# Shaping a nanobody for a bacterial monooxygenase

An arginine on one helix of a bacterial antibiotic biosynthesis monooxygenase sits in the middle of the site explored here, with a single-domain antibody, or nanobody, gathered around it.

Target sequence: MIVEIAELRVDPARHEEFGQALTQAVADVLSKAGGYRGHSILACMETPGRYVLQVNWETLEDHTVGFRESPAFAQWRAIIGPYFAQAPHVEHFVVKDARAN

Starting nanobody: QVQLQESGGGLVQAGGSLRLSCAVSGISVSISYMYWYRQAPGKQRELVAIITSRGNKYYADSAKGRFTISRDNTKNTVYLQMDNLKPEDTAVYYCNADDERRDYWGQGTQVTVSS

Co-folded model of the target and the binder:
């Protein structure tokens, strides 16, 4: 289990439109990917247009090969890529500590 | 430092062809995800084509069958061959690169298709 953290930057004037598009893209595309294990969409309170997409993957390769080399990735980039105002920043993490409740 | 520089745009008559180039420095096109986007005046930027790091190619419906993305690893350059051009293809075309950590954008090249 690993966590993808994607920082996404869009035009602040279009942040509501982007939030809807991102939510729909996760529902229609990302959530159906092999190895997908949940997500969070975080809208930065201090900086309109700054989002963090957090995705749990069973393995790193489920994201970097399974999803990113698939036709689903093309659908994903077609929906959300047009909104990017700055280069997204994507990294992967191994969870060292976590608590539910 | 990563830089992307588009070239090959210009004025062309409908039905004609153009080849866009994106010269890349600072990252390798052979292991990156490479994209072409376009933006017509007053319109949202739209995805045109993708070549993945493993070489898989995907196209928007508007480009399918007419446009071909390719890369030349020895020149570290990505191409968009555009055939059977239509006035609707008139836009600024942007090269975009993704090394799985960061995205990089070129400044764009203008394509104008006259009827």
């Amino acid at each position: 289990m690993i966590v993808e953290i994607a920082e996404l930057r869009v035009d602040p004037a279009r942040h509501e439109e982007f939030g809807q598009a991102l939510t729909q893209a996760v529902a229609d595309v990302l959530s159906k990917a092999g190895g997908y294990r949940g997500h969070s969409i975080l809208a930065c309170m201090e900086t309109p247009g700054r989002y963090v997409l957090q995705v749990n993957w069973e393995t790193l390769e489920d994201h970097t090969v399974g999803f990113r080399e698939s036709p689903a990735f093309a659908q994903w980039r077609a929906i959300i890529g047009p909104y990017f105002a700055q280069a997204p920043h994507v990294e992967h993490f191994v969870v060292k500590d976590a608590r539910a409740n | 430092q990563v830089q992307l520089q588009e070239s090959g745009g210009g004025l062309v008559q409908a039905g004609g062809s153009l080849r866009l180039s994106c010269a890349v420095s600072g990252i390798s096109v052979s292991i990156s995800y490479m994209y072409w986007y376009r933006q017509a005046p007053g319109k949202q930027r739209e995805l045109v084509a993708i070549i993945t790091s493993r070489g898989n190619k995907y196209y928007a419906d508007s480009a399918k069958g007419r446009f071909t993305i390719s890369r030349d690893n020895t020149k570290n350059t990505v191409y968009l061959q555009m055939d059977n051009l239509k006035p609707e293809d008139t836009a600024v075309y942007y090269c975009n690169a993704d090394d799985e950590r960061r995205d990089y954008w070129g400044q764009g090249t203008q394509v104008t298709v006259s009827s």

That residue is the target's Arg77. The nanobody meets it with its CDR1 and CDR3 loops and its framework, while CDR2 surrounds the target's Glu69. Numbering runs sequentially along each chain rather than following an antibody scheme.

Every structure and outcome here comes from computer prediction, not measurement. Each mutant changes the nanobody and is compared with the current lead, which begins as the starting sequence.

## Mutant 1

Here is the prediction for Tyr33 to Asp with Ile50 to Val: binding is sharply down. No reliable complex emerges. In the lead, Tyr33 of CDR1 lies against the target's Arg68, Glu69 and Phe73, hydrogen bonding to Glu69 and the Thr64 backbone, while Ile50 of CDR2 touches the target's Ala74. Both replacements are smaller, and Asp brings negative charge near Glu69, but their effects cannot be separated.

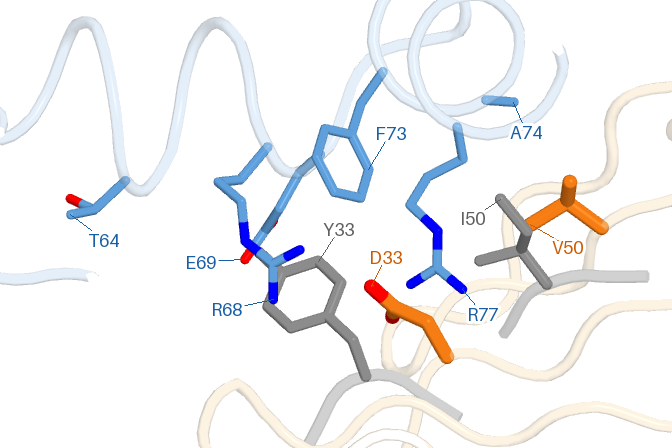
Tyr33 to Asp and Ile50 to Val near the target's Arg68, Glu69, Phe73 and Ala74, with old side chains gray, new ones orange and target residues blue. Here and below, any dashes link polar atoms that lie close in one sampled model; a bond that most other predictions lack is treated as absent in the text.

## Mutant 2

Tyr33 to Trp may make the nanobody far less potent at binding than the current lead. The prediction finds no dependable pose. Trp stays aromatic but is bulkier and lacks the hydroxyl, so it may fit poorly among its present neighbors.

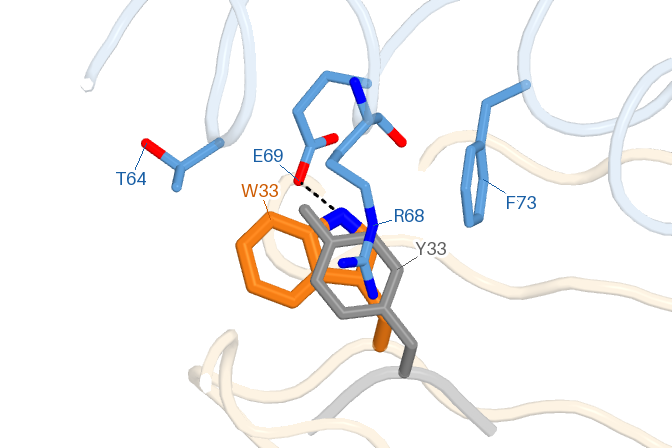
Tyr33 to Trp beside the target's Thr64, Arg68, Glu69 and Phe73.

## Mutant 3

The change is Tyr35 to Leu, and the predicted verdict is stabilizing for binding. This CDR1 position gives up a hydrogen bond to the target's Arg77 and contact with Phe73, but still rests against Arg77. Meanwhile, the nanobody's Leu47 reaches the target's Ala74, and Ile50 reaches Phe73. The smaller side chain seems to let its neighbors settle onto the helix. This becomes the current lead.

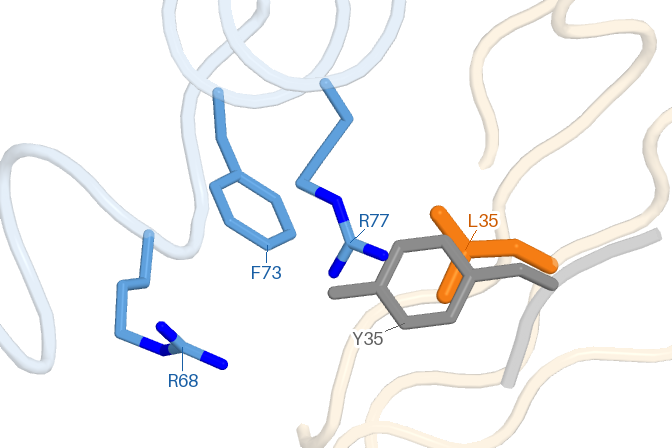
Tyr35 to Leu with the target's Arg68, Phe73 and Arg77.

## Mutant 4

For Tyr58 to Ile, predicted binding falls steeply, and the complex becomes uncertain. Tyr58 in CDR2 covers the target's Glu69, Ser70, Pro71 and Ala74 and hydrogen bonds to the Glu69 backbone. A short, branched Ile offers neither that flat surface nor a side-chain hydrogen bond.

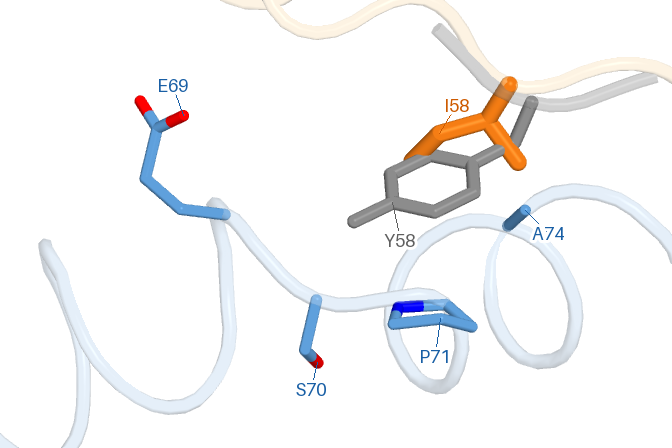
Tyr58 to Ile near the target's Glu69, Ser70, Pro71 and Ala74.

## Mutant 5

Thr52 to Asn is expected to leave the nanobody a much weaker binder. Thr52 in CDR2 nestles against the target's Glu69 and hydrogen bonds to it, whereas the mutant has no trustworthy pose. Asn can donate hydrogen bonds too, so the likely issue is its shape and reach.

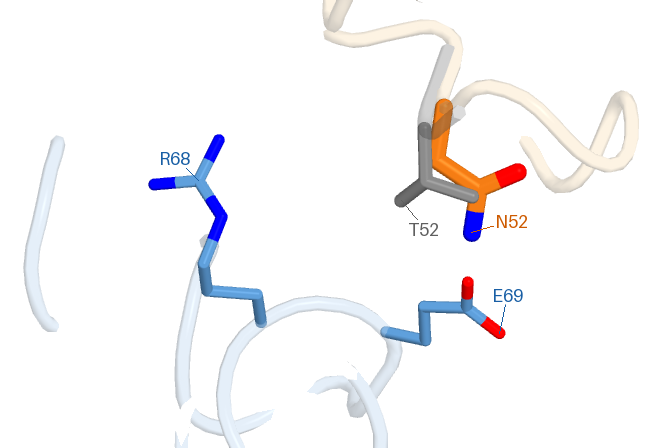
Thr52 to Asn beside the target's Arg68 and Glu69.

## Mutant 6

The change is Tyr33 to Trp, now alongside Leu35, and the predicted verdict is strongly stabilizing. Trp drops tyrosine's links to the target's Thr64 and Glu69, stays against Arg68 and Phe73, and hydrogen bonds to the Arg68 backbone. The nanobody's Glu100 also gains contact with the target's Thr64.

Only position 35 distinguishes this from mutant 2, so Leu probably makes room for the larger ring. The Trp33 and Leu35 pair becomes the current lead.

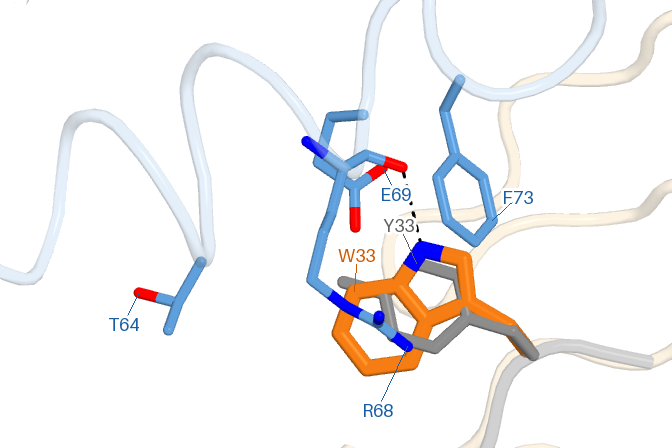
Tyr33 to Trp among the target's Thr64, Arg68, Glu69 and Phe73.

## Mutant 7

The call for Arg102 to Glu is that predicted binding stays flat. This CDR3 residue trades packing against the target's His89 for a hydrogen bond to it. Charge seems to matter little here, and the lead keeps Arg.

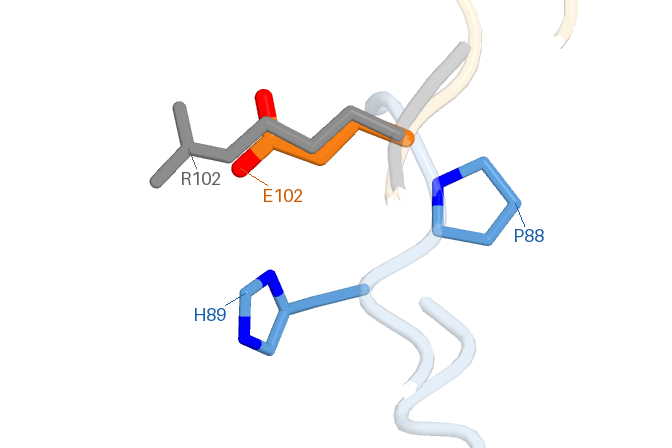
Arg102 to Glu near the target's Pro88 and His89.

## Mutant 8

Ile50 to Arg may render the nanobody far less potent at binding. No convincing pose is predicted. In the lead, Ile50 fits against the target's Phe73, Ala74 and Arg77. Arg would push a long, positive side chain into a largely nonpolar patch beside another positive charge.

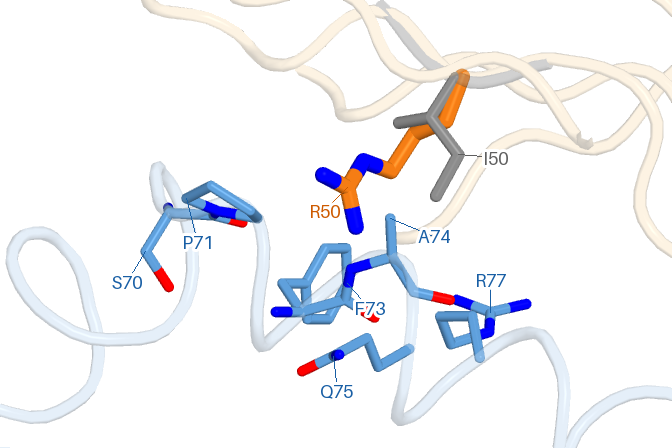
Ile50 to Arg, overlaid on the earlier design's pose, near the target's Phe73, Ala74 and Arg77.

## Mutant 9

For Leu35 to Phe, the computed verdict is strongly destabilizing. Leu rests on the target's Arg77, while the Phe version cannot be placed reliably. The starting design accommodates a ring here, so the trouble may be crowding with the nanobody's Trp33, echoing mutant 2.

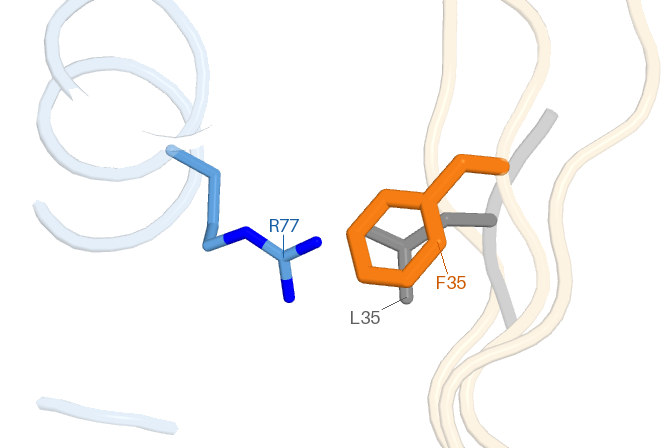
Leu35 to Phe beside the target's Arg77.

## Mutant 10

Here is the prediction for Arg54 to Tyr with Asp103 to Met: binding is far down, with no clear pose. In the lead, Arg54 of CDR2 touches the target's Val65 and Glu69, and Asp103 of CDR3 forms a salt bridge with the target's Arg77. Both charges disappear together, but the result cannot show whether charge, shape or one change alone is responsible.

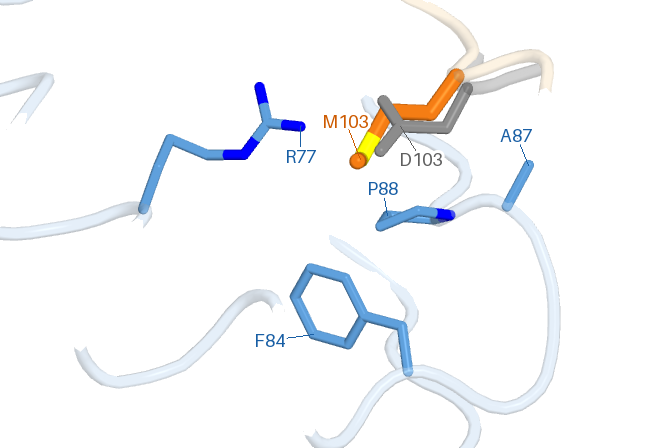
Asp103 to Met near the target's Arg77, Phe84, Ala87 and Pro88.

## Mutant 11

Ser53 to Lys with Glu100 to Gly is predicted to make the nanobody more potent at binding. Position 53 keeps its backbone hydrogen bond to the target's Glu69. Position 100 stops packing against the target's Thr64 and Arg68 and only grazes Arg68 and Val90, while the nanobody's Arg101 gains contact with the target's Glu91.

Lys may suit the nearby acid, and Gly may let CDR3 relax, but neither is tested alone. Both enter the current lead.

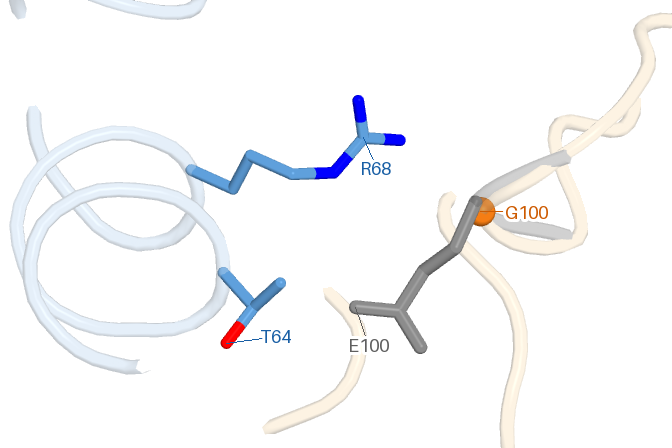
Glu100 to Gly near the target's Thr64 and Arg68.

## Mutant 12

The changes are Tyr58 to Arg and Gly100 to Pro, and the predicted verdict is heavily destabilizing. Arg keeps the hydrogen bond to the target's Glu69 backbone but no longer packs against Glu69 or Ser70. Pro just brushes the target's Val90.

The nanobody's Asp98 gains a backbone hydrogen bond to the target's Arg68. However, Asn56 loses its bond to the Glu69 backbone, and Arg101 and Arg102 stop packing on the target's Glu91 and His89. The lost ring, the stiffer loop or both could be responsible.

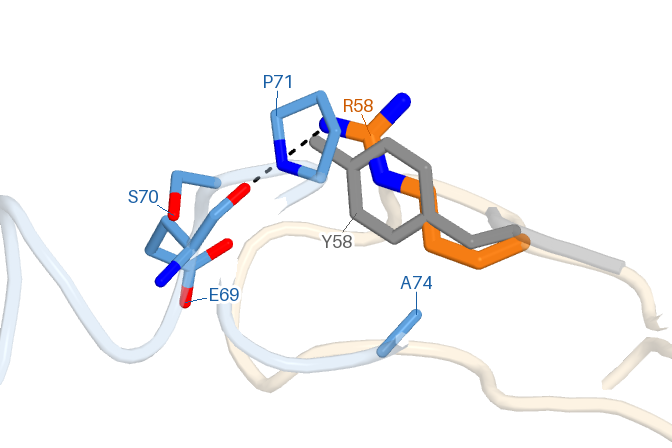
Tyr58 to Arg beside the target's Glu69, Ser70, Pro71 and Ala74.

## Mutant 13

For Gly55 to Leu, modelled binding holds level. Either residue only skims the target's Glu69, so the added side chain in CDR2 probably finds little to grip. The lead keeps Gly.

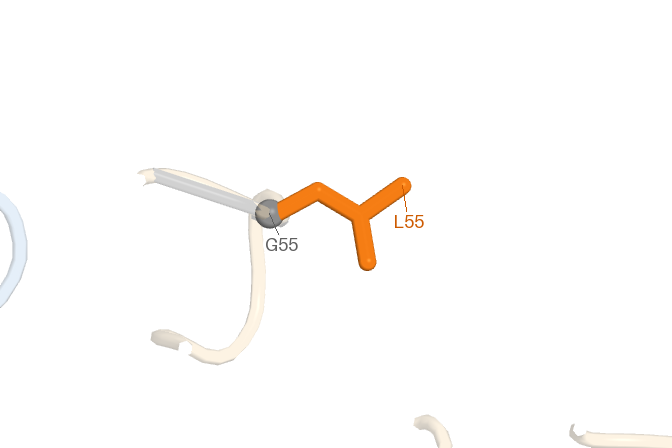
Gly55 to Leu, with no target residue close enough to be drawn.

## Mutant 14

Trp33 to Glu with Leu35 to Tyr may leave the nanobody much less potent at binding. Glu still touches the target's Arg68 and Phe73, swapping the bond to the Arg68 backbone for a salt bridge. Tyr regains Phe73 and its hydrogen bond to the target's Arg77.

Yet the nanobody's Leu47 loses the target's Ala74 and Arg77, and Ile50 loses Phe73, undoing the gains of mutant 3. The new polar bonds apparently cannot replace the large ring and close packing.

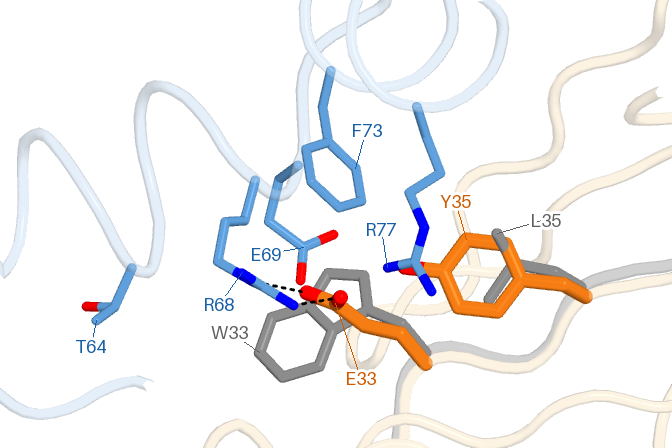
Trp33 to Glu and Leu35 to Tyr near the target's Arg68, Phe73 and Arg77.

## Mutant 15

The change is Arg54 to Leu, and the predicted verdict is neutral. Leu loses the target's Val65 but still lies against Glu69 and bonds to it through its own backbone. That suggests the backbone matters more than the charge here. The lead keeps Arg.

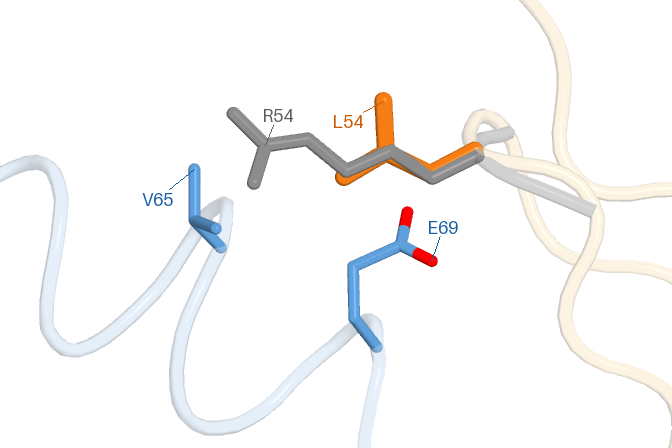
Arg54 to Leu near the target's Val65 and Glu69.

## Mutant 16

The prediction for Ile50 to Leu with Asp103 to Leu is essentially flat binding. Leu50 keeps the target's Phe73 and Ala74 but loses Arg77. Leu103 replaces the salt bridge with packing against the target's Arg77, Phe84 and Pro88, while the nanobody's Arg101 stops packing on Glu91. Gains and losses may cancel, and neither change is kept.

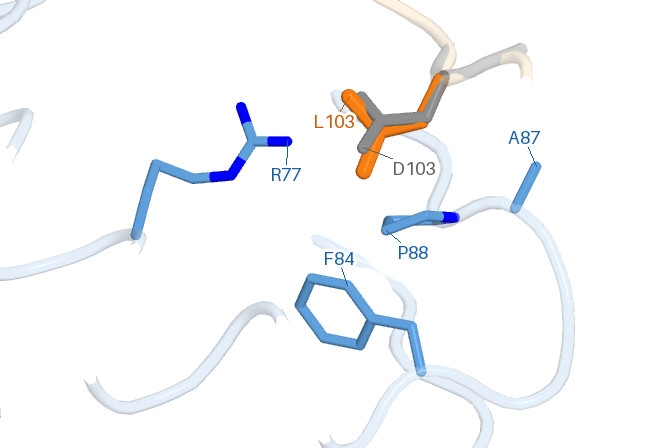
Asp103 to Leu among the target's Arg77, Phe84, Ala87 and Pro88.

## Mutant 17

Asp103 to Thr is expected to leave the nanobody about equally potent at binding. Thr touches only the target's Pro88, and the nanobody's Leu47 and Ile50 lose contact with Arg77. The salt bridge from this position looks dispensable, perhaps because the nanobody's Asp98 also pairs with Arg77. The lead keeps Asp.

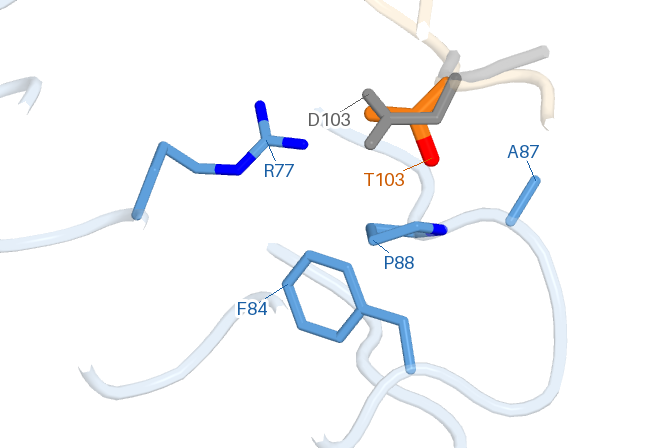
Asp103 to Thr near the target's Arg77, Phe84, Ala87 and Pro88.

## Mutant 18

For Arg101 to Asn, the computed verdict is neutral for binding. The salt bridge to the target's Glu91 goes, but the backbone-to-backbone hydrogen bond with Val90 remains, and Asn adds a side-chain bond to that same backbone. CDR3 seems to hold this strand mainly through its main chain. The lead keeps Arg.

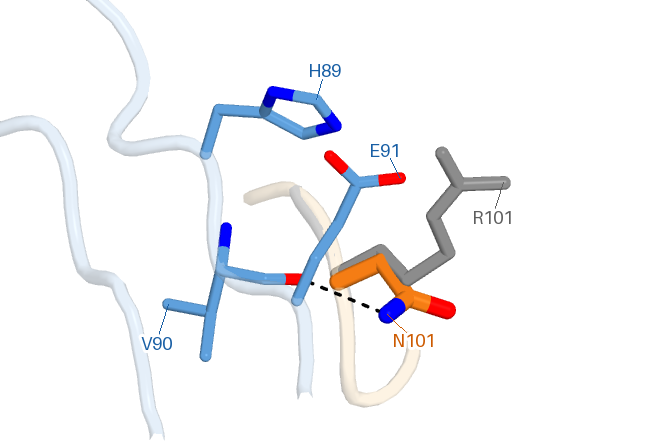
Arg101 to Asn beside the target's His89, Val90 and Glu91.

## Mutant 19

Here is the prediction for Asp98 to Tyr: binding is sharply down. Asp98 in CDR3 forms salt bridges with the target's Arg68 and Arg77. Tyr instead hydrogen bonds to Arg68 and leans on Arg68 and Phe73. The nanobody's Gly100 gains a backbone bond to Arg68, but Tyr37 loses a hydrogen bond to Arg77. A neutral ring seems a poor substitute for an acid between these arginines, and Asp stays.

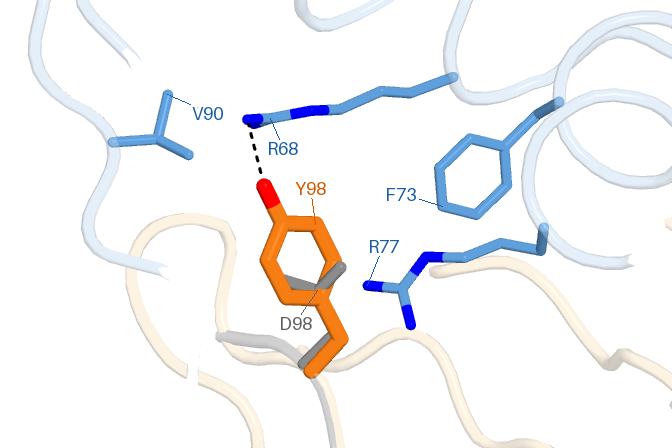
Asp98 to Tyr with the target's Arg68, Phe73, Arg77 and Val90.

## What this target wants

The best design is mutant 11, carrying Tyr33 to Trp, Tyr35 to Leu, Ser53 to Lys and Glu100 to Gly. Its interface is modelled with confidence, and its predicted binding is far better than the starting nanobody's.

Final nanobody: QVQLQESGGGLVQAGGSLRLSCAVSGISVSISWMLWYRQAPGKQRELVAIITKRGNKYYADSAKGRFTISRDNTKNTVYLQMDNLKPEDTAVYYCNADDGRRDYWGQGTQVTVSS

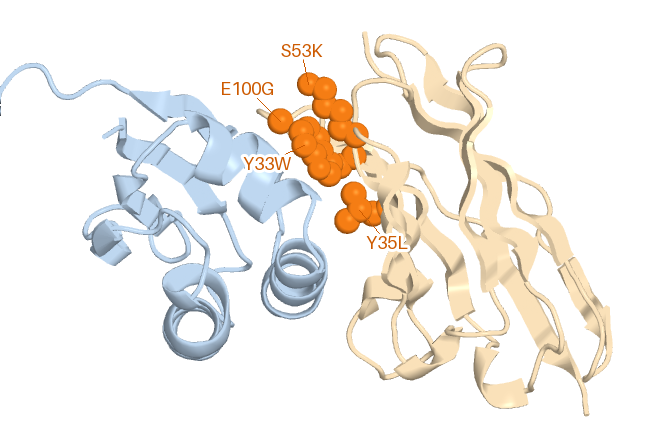
The final complex, with the target pale blue, the nanobody pale orange and side chains that differ from the start shown as orange spheres.

The predictions favor a large ring at nanobody position 33, against the target's Arg68 and Phe73, provided a compact Leu sits at 35. They favor an aliphatic residue at 50 for the target's Phe73 and Ala74, and Asp at 98 between its Arg68 and Arg77. Around the target's Glu69, they prefer the small hydroxyl side chain of Thr52 and the flat ring of Tyr58. Lys53 and Gly100 are favored as a pair.

Nanobody positions 54, 55, 101, 102 and 103 each accept a quite different side chain with little predicted effect, though none of those swaps helps. The predictions argue against aromatics at 35 beside Trp33, Arg at 50, Asn at 52, Ile at 58 and giving up the acid at 98.